Side-chain replacements in a minibinder against an antibiotic biosynthesis monooxygenase

The target is an antibiotic biosynthesis monooxygenase from Streptosporangiales.

Target sequence: MSRARVLVHHRVPDGRPDAVETAYRSAVRGLAGVPGLLGTELLDVPGDPAARVLLMDWTSAEHYRAWEERHRAAGHPSPLRPFQDRDRPGGHHHLFVLAAEYPAALPEDKEIPIP

Starting binder sequence: GRATAEAVRRFLDFYDYLSDRGFSNREIARLVAEAFSEEELRLLARFLRRLGPSPREPRDGLADRVVRAFYDHEKEPGFRERVAEALREAAARD

A model of the two together, with the target as the first chain:
Amino acid sequence: MSRARVLVHHRVPDGRPDAVETAYRSAVRGLAGVPGLLGTELLDVPGDPAARVLLMDWTSAEHYRAWEERHRAAGHPSPLRPFQDRDRPGGHHHLFVLAAEYPAALPEDKEIPIP
Amino acid sequence: GRATAEAVRRFLDFYDYLSDRGFSNREIARLVAEAFSEEELRLLARFLRRLGPSPREPRDGLADRVVRAFYDHEKEPGFRERVAEALREAAARD
């Protein structure tokens, strides 16, 4: 099974600059121990102060789909859902599956990081 | 009244189902326009207007206006609680 990445675009509502981050912190409390979840990040978008991107890293698309089904069946929408950018041109919710990678790993014996 | 309460509850179930599956506002509005009558959409629009100010959409259809208003309001803290309260008030007025 190939690793999967989920990107979900969000927008910060006018007058509430911390709303998406607050919702993110609440959402991640429900993610502890989720099978196949490798991590999440909330990203700023340079040049767009209202844009936020949730990045989820999954062992596989199947793990993500299983979680999504359990989450929906439990009837508890994510605290982030109201902030999804559902007007975004090109879409706001994207699932990617790893097709190829180049691991540019640093040598384990690297000692001096600054040139 | 009762018709408004039924329209709002049906819309919430429909909207929540589509929102949970990642549908865009445009897609949701198209599906709402197919699933809800013009009369239901007018009841929904009136109900949402009572919850507070929302962006004006003079060129949009009723389904687009309903979905847009819901999308804007659901970002507000306590929105679902206010909806529940307003439904109780609408039921009591009949």

Every structure and binding effect described here is a computed prediction, and none is a measurement.

Q: What impact does changing the binder's serine 19 to alanine have on binding strength?

A: Predicted strength increases over the starting design. Either side chain in helix 1 rests against the target's Arg81, so the hydroxyl seems dispensable, and alanine may help by favoring the helix. Nearby, binder Arg21 gains contact with target Arg72, while binder Asp16 loses a backbone hydrogen bond to target Arg81. This variant becomes the reference, the design we build on and compare against.

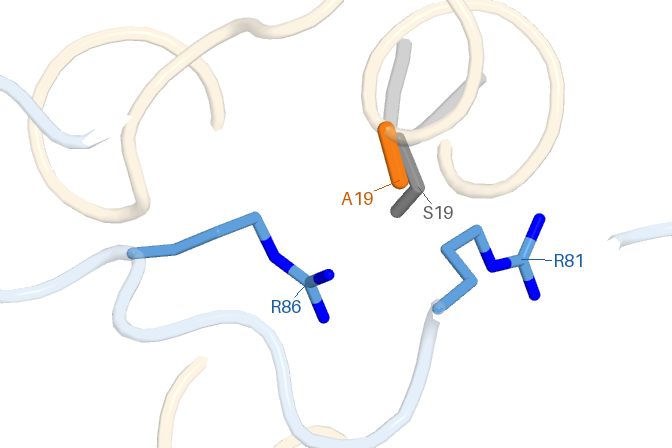
Serine 19 to alanine, with the old side chain gray, the new one orange, and target Arg81 and Arg86 blue. These views use one predicted model apiece and draw its polar contacts as dashes; a bond that most other predictions lack is treated as absent in the text.

Q: Which binds more strongly, the reference or a variant taking arginine 68 to lysine?

A: Neither; they look equivalent in the prediction. Both residues offer a positive charge from helix 4 and form a salt bridge with the target's Asp87. The reference keeps arginine.

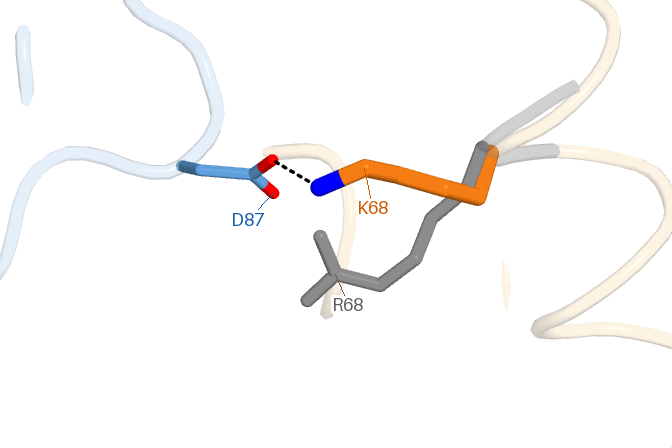
Arginine 68 to lysine, beside target Asp87.

Q: What happens to binding in the variant combining arginine 68 to lysine with lysine 75 to valine?

A: It is predicted to go up. Binder Lys75, in a loop, lay against target Pro82 and Phe83 and hydrogen bonded to the backbone of Pro82. Valine nestles against target Pro13 and Phe83, keeping a backbone hydrogen bond to Arg16, and binder Tyr71 gains hydrogen bonds to target Arg11. Since Lys68 alone was neutral, the gain probably comes from valine suiting this nonpolar patch. Both replacements enter the reference.

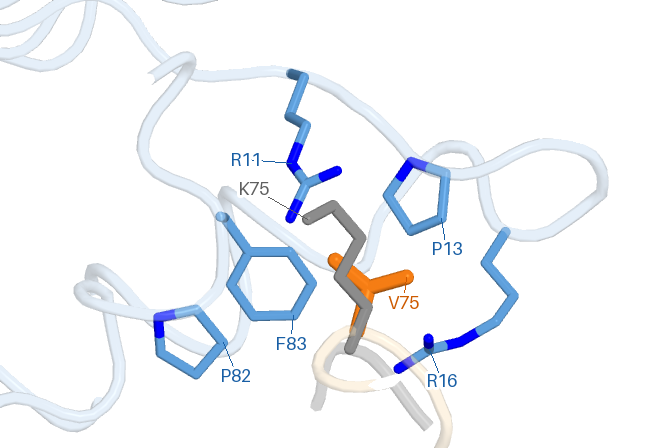
Lysine 75 to valine, among target Arg11, Pro13, Arg16, Pro82 and Phe83.

Q: What happens to binding if we go with glutamate 74 to tyrosine?

A: Predicted binding gets much weaker. From helix 4, glutamate forms salt bridges with the target's Arg11 and Arg86 and touches Pro82. The variant cannot be placed reliably on the target, plausibly because a bulky, neutral ring cannot stand in for a negative charge between arginines.

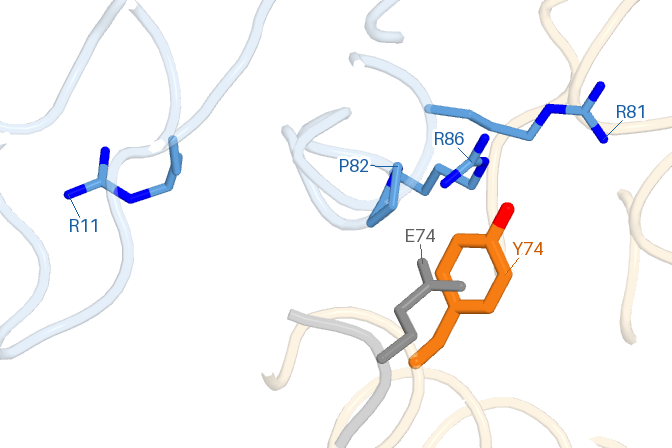
Glutamate 74 to tyrosine, with target Arg11, Arg81, Pro82 and Arg86.

Q: At your best estimate, does phenylalanine 23 to valine strengthen, weaken or preserve binding?

A: It weakens it, by this computed estimate. Either residue in this binder loop only grazes the target's Arg86 and His92. Binder Glu74 loses its salt bridge to target Arg11, but the contacts at position 23 itself do not explain the decline.

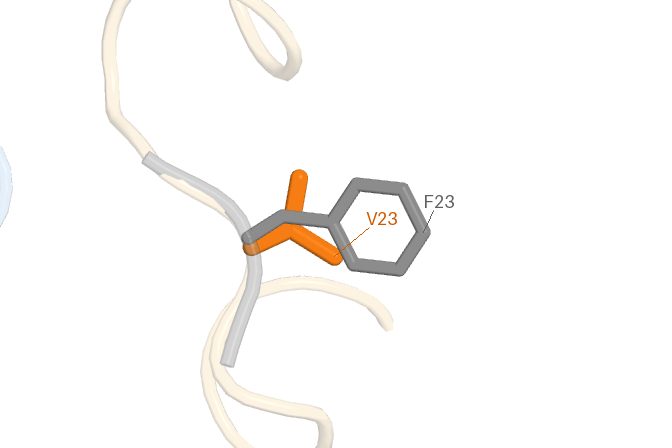
Phenylalanine 23 to valine, with no target residue near enough to show.

Q: Can you tell whether aspartate 20 to tryptophan, together with glutamate 74 to tyrosine, damages or benefits the interface?

A: Binding is expected to suffer badly. In helix 1, Asp20 pairs with the target's Arg81 and leans on Arg72. This variant removes that acid along with Glu74 and has no dependable bound arrangement. Tyr74 was already very costly alone, so we cannot judge the tryptophan separately.

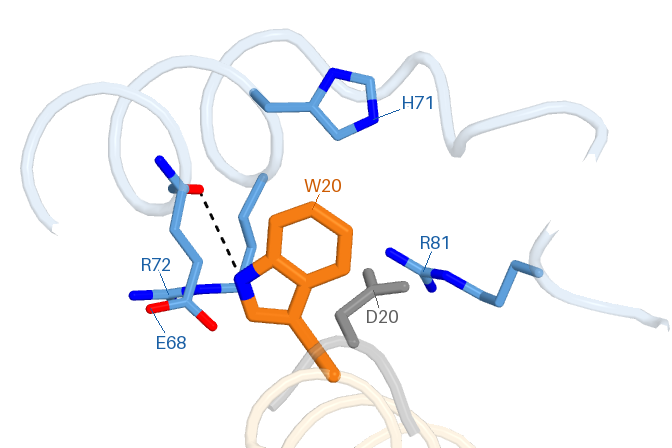
Aspartate 20 to tryptophan, near target Glu68, His71, Arg72 and Arg81.

Q: How does proline 77 to threonine affect the strength of this binder?

A: Modelled binding strength is essentially unaffected. The loop proline sits against the target's Arg16, which threonine only brushes. Binder Asp16 and Asn25 gain hydrogen bonds to target Arg81 and Arg86 respectively, perhaps making up the difference. Proline stays in the reference.

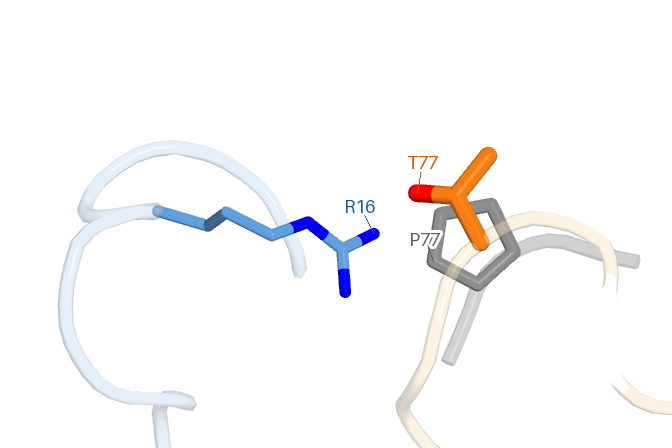
Proline 77 to threonine, next to target Arg16.

Q: If we rank glutamate 74 to glutamine against the reference, which binds more strongly?

A: The reference does, by a wide predicted margin. Glutamine still touches the target's Pro82 but gives up the salt bridges to Arg11 and Arg86, and binder Tyr71 loses its hydrogen bond to target Asp85. Because glutamine is nearly the same size and shape as glutamate, the negative charge appears to be what matters here.

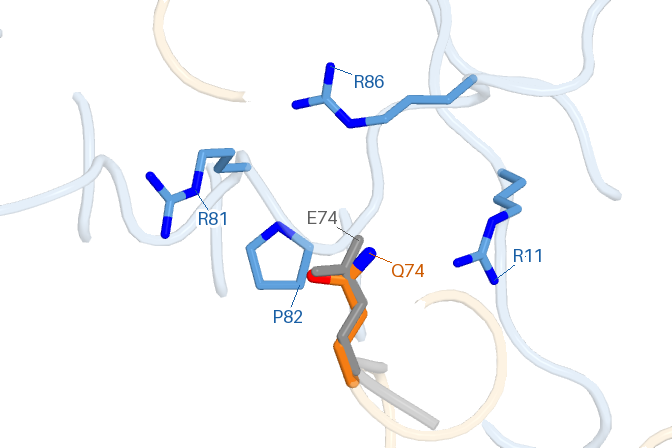
Glutamate 74 to glutamine, with target Arg11, Arg81, Pro82 and Arg86.

Q: What becomes of binding in the variant with tyrosine 71 to valine and proline 77 to arginine?

A: It likely goes far down, and the prediction offers no trustworthy complex. Tyr71, in helix 4, lies against target Arg11, Arg86 and Asp87 and hydrogen bonds to Arg11, Asp85 and the backbone of Arg86. Valine has neither its reach nor its hydroxyl, while binder Arg77 would bring a positive charge near target Arg16. Either replacement could contribute.

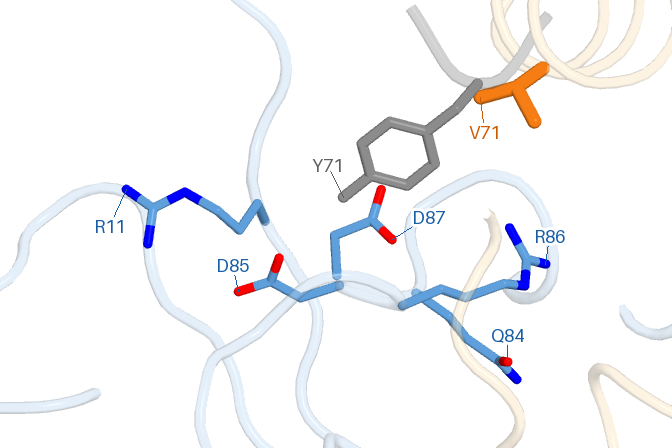
Tyrosine 71 to valine, with target Arg11, Gln84, Asp85, Arg86 and Asp87.

Q: Suppose we go with tyrosine 15 to tryptophan: what happens to binding?

A: Very little; it is roughly unchanged in the prediction. Tyrosine in helix 1 hydrogen bonds to the target's Arg86, whereas tryptophan hardly reaches that residue. This particular bond therefore seems dispensable. The reference stands.

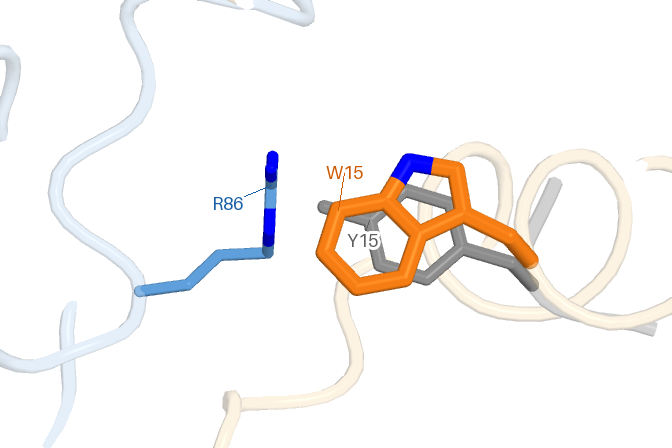
Tyrosine 15 to tryptophan, beside target Arg86.

Q: Would you estimate that aspartate 16 to glutamine plus serine 24 to glutamate strengthens, weakens or preserves binding?

A: The pair preserves it, by this prediction. Position 16 in helix 1 gives up its salt bridge with the target's Arg81. In the loop, where serine made scant contact, Glu24 settles against target Gly91 and His92 and hydrogen bonds to the histidine. A loss and a gain may be cancelling, and neither replacement is kept.

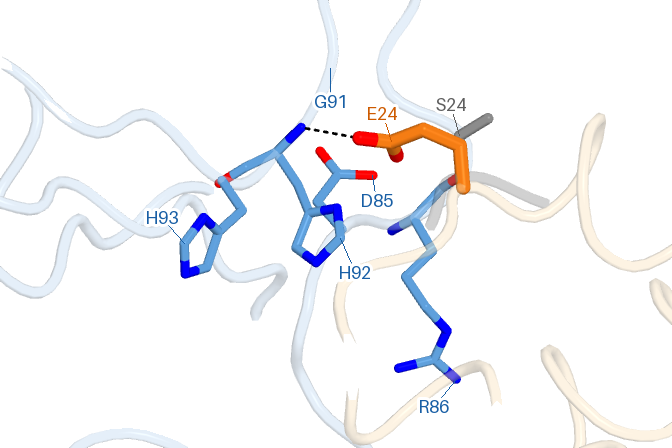
Serine 24 to glutamate, with target Asp85, Arg86, Gly91, His92 and His93.

Q: Can you say whether alanine 19 to tyrosine, aspartate 20 to glutamine, tyrosine 71 to methionine and valine 75 to isoleucine together help or harm the interface?

A: Predicted binding suffers severely, with no convincing placement of the binder. The variant removes the acid facing target Arg81 and the tyrosine that engages Arg11, Asp85 and Arg86. It also enlarges the binder's side chains at positions 19 and 75, which may crowd the target. We cannot single out a cause.

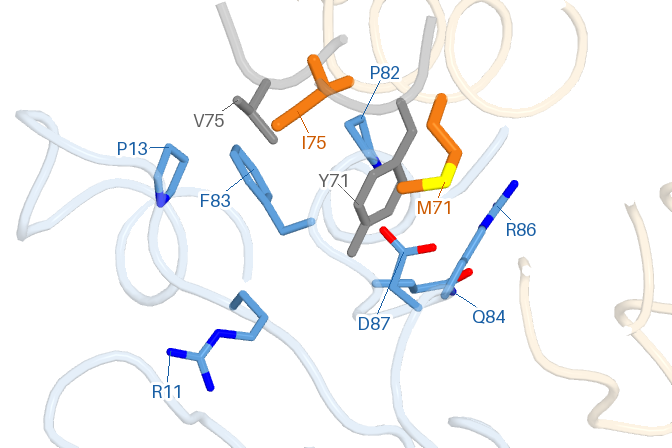
Tyrosine 71 to methionine and valine 75 to isoleucine, with target residues including Arg11, Pro13, Phe83 and Arg86.

Q: What is the combined impact of phenylalanine 14 to leucine, aspartate 16 to phenylalanine, proline 58 to alanine and proline 77 to serine?

A: Computed binding strength decreases sharply. Binder Phe16 lies against target Arg81 without the former salt bridge, and Ser77 only skims target Arg16. Similar losses were tolerated earlier, so they hardly explain a drop this large. Binder positions 14 and 58 have no lasting target contact before or after, though they might affect the fold.

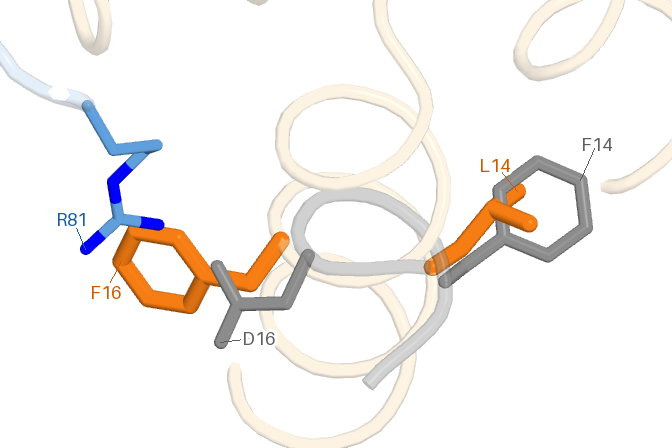
Aspartate 16 to phenylalanine and phenylalanine 14 to leucine, with target Arg81.

Q: Which holds the target more strongly, a variant with lysine 68 to leucine and glutamate 74 to threonine, or the reference?

A: The reference is predicted to bind far more strongly, and the variant's position on the target is uncertain. Helix 4 loses the charges that paired with target Asp87, Arg11 and Arg86. Earlier variants suggest that losing binder Glu74 could be enough, leaving leucine's share unknown.

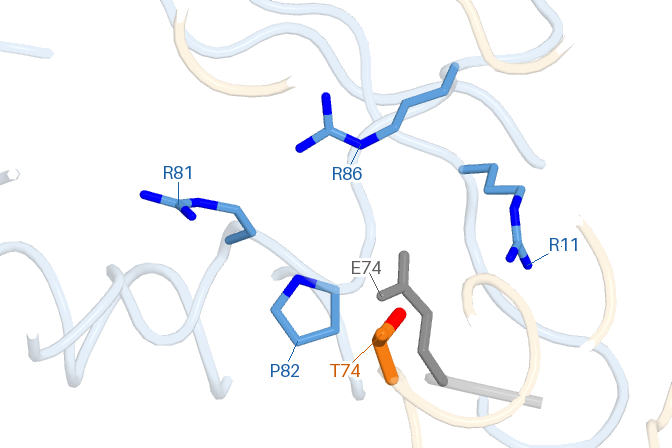
Glutamate 74 to threonine, with target Arg11, Arg81, Pro82 and Arg86.

Q: What happens to binding in the tyrosine 71 to methionine variant?

A: It is expected to go down steeply, and no reliable complex emerges. This time the binder's Tyr71 is changed alone. Methionine is sizeable but flexible, with no ring to lay against target Arg11 and Arg86 and no hydroxyl for the polar groups around Asp85. Nonpolar bulk is apparently not enough.

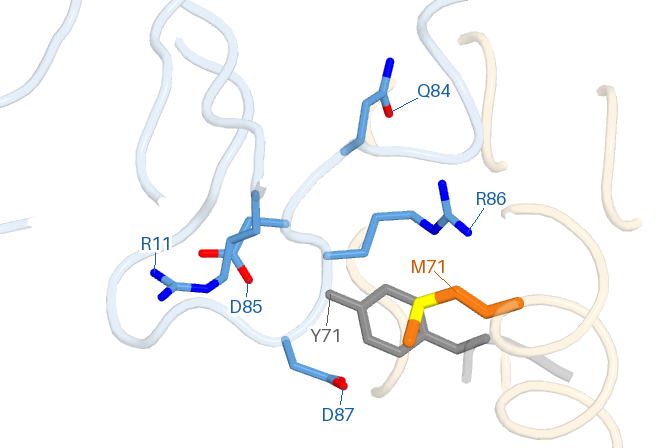
Tyrosine 71 to methionine, with target Arg11, Gln84, Asp85, Arg86 and Asp87.

Q: Where does binding go if we take arginine 21 to glutamine and tyrosine 71 to lysine?

A: It gets much weaker in the prediction, which finds no settled fit. Arg21 in helix 1 touches the target's Arg72, so glutamine might ease a repulsion. Any such relief is probably overwhelmed by losing the tyrosine and putting a positive lysine near target Arg11 and Arg86.

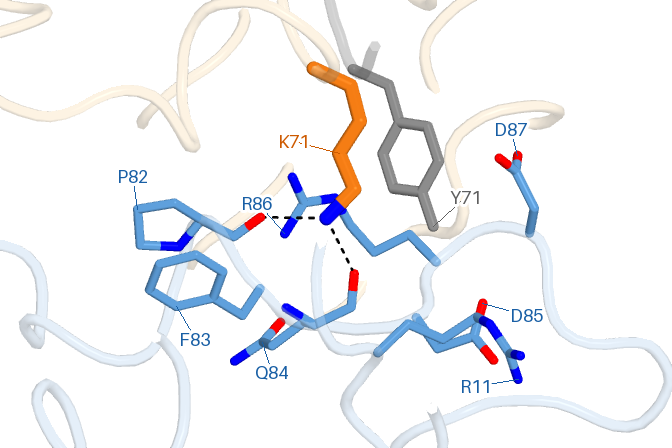
Tyrosine 71 to lysine, with target Arg11 and the stretch from Pro82 to Asp87.

Q: What is your best estimate for phenylalanine 23 to leucine, arginine 26 to alanine, leucine 43 to arginine and proline 53 to leucine: do they strengthen, weaken or preserve binding?

A: They strengthen it, by this computed estimate, and all four join the reference. Binder Leu23, like phenylalanine, only grazes target Arg86 and His92. The others, in helix 2, helix 3 and a loop, make no persistent target contact before or after. Binder Asp16 and Asn25 gain hydrogen bonds to target Arg81 and Arg86, while binder Glu74 loses its bridge to target Arg11. These shifts also occurred in neutral variants, so the contacts leave the gain unexplained, and no single replacement can claim it.

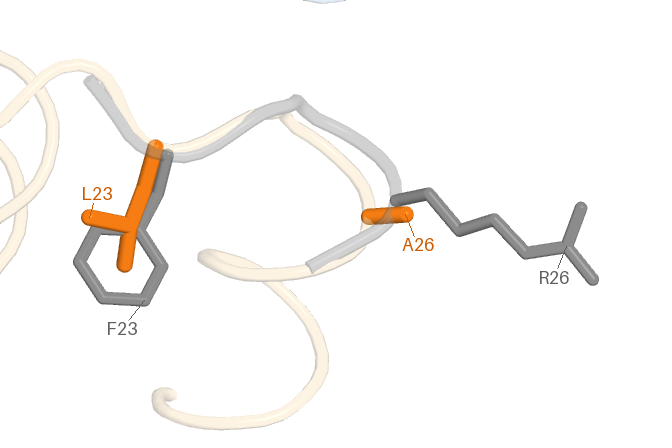
Phenylalanine 23 to leucine and arginine 26 to alanine, with no target residue near enough to show.

Q: Can you tell whether alanine 19 to isoleucine, serine 24 to phenylalanine, asparagine 25 to valine and lysine 68 to glutamate benefit or damage the interface?

A: Binding is predicted to suffer greatly, leaving no credible bound structure. Asn25 in helix 2 pairs backbone to backbone with target Arg86 and also hydrogen bonds to Arg86 and Asp87. Valine lacks its polar side chain, and binder Glu68 would face target Asp87 with a like charge. Either could be responsible, as could the added bulk at binder positions 19 and 24.

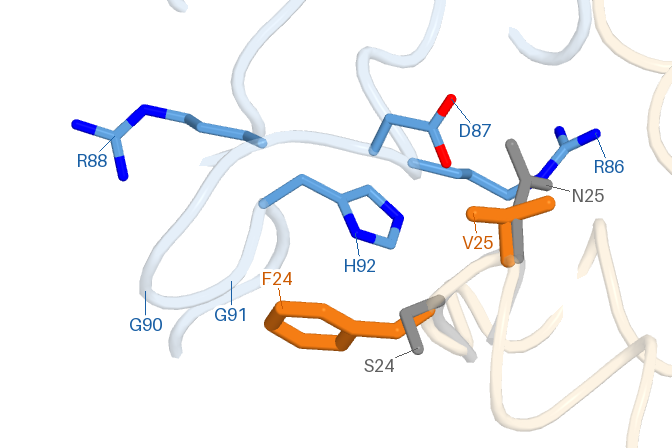
Serine 24 to phenylalanine and asparagine 25 to valine, laid onto the reference's pose, with target residues including Arg86, Asp87 and His92.

Q: What impact do aspartate 20 to glutamine, isoleucine 28 to valine, tyrosine 71 to leucine and glutamate 76 to arginine have together?

A: Predicted binding strength decreases greatly, and the binder cannot be positioned with confidence. Ile28 in helix 2 and Glu76 in a loop had only glancing contact with target Arg86 and Arg16 respectively. Losing binder Tyr71 is the likeliest cause, given the methionine result, though removing the acid that pairs with target Arg81 may add to it.

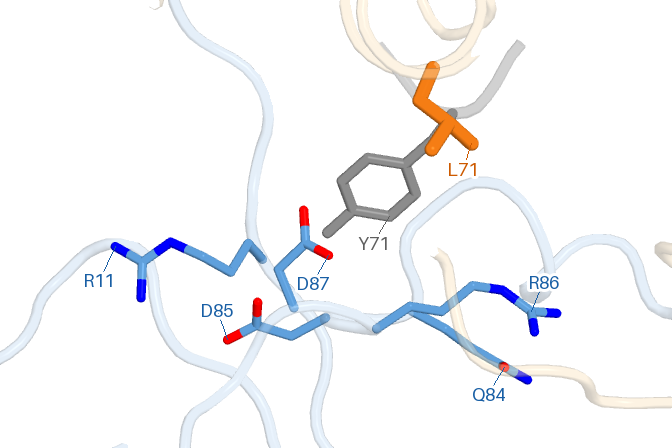
Tyrosine 71 to leucine, with target Arg11, Gln84, Asp85, Arg86 and Asp87.

The best design overall carries serine 19 to alanine, phenylalanine 23 to leucine, arginine 26 to alanine, leucine 43 to arginine, proline 53 to leucine, arginine 68 to lysine and lysine 75 to valine. It is predicted to bind far better than the start, with a confidently modelled interface.

Final binder sequence: GRATAEAVRRFLDFYDYLADRGLSNAEIARLVAEAFSEEELRRLARFLRRLGLSPREPRDGLADRVVKAFYDHEVEPGFRERVAEALREAAARD

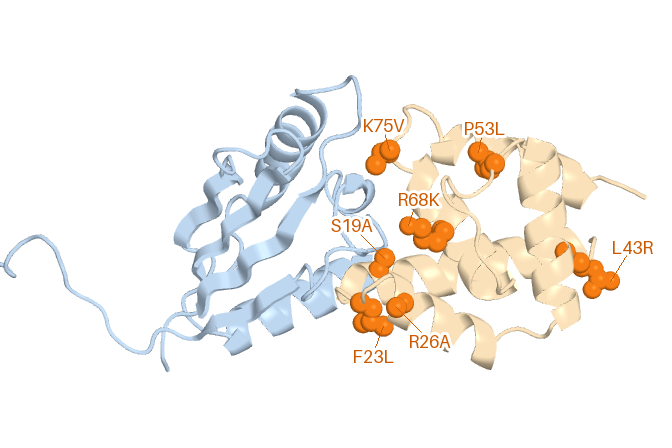
The whole final complex, with the target pale blue, the binder pale orange, and side chains that differ from the start as orange spheres.

Against this arginine-rich surface, the predictions favor above all a binder with tyrosine at 71 and glutamate at 74. The tyrosine supplies a ring and hydrogen bonds among target Arg11, Asp85, Arg86 and Asp87, and the glutamate supplies a negative charge for Arg86. Around them, the predictions favor a small alanine at binder position 19 against target Arg81, and a compact, nonpolar valine at 75 against target Pro13 and Phe83.

The favored designs also keep binder Asn25 beside target Arg86, an acid at 20 for target Arg81, and lysine or arginine at 68 for target Asp87, although none of these features was removed alone. Binder positions 15 and 77 allow some latitude, and residues with little target contact can still matter. By these predictions, the things to avoid are neutralizing position 74, trading Tyr71 for an aliphatic or positive side chain, and shrinking position 23 to valine.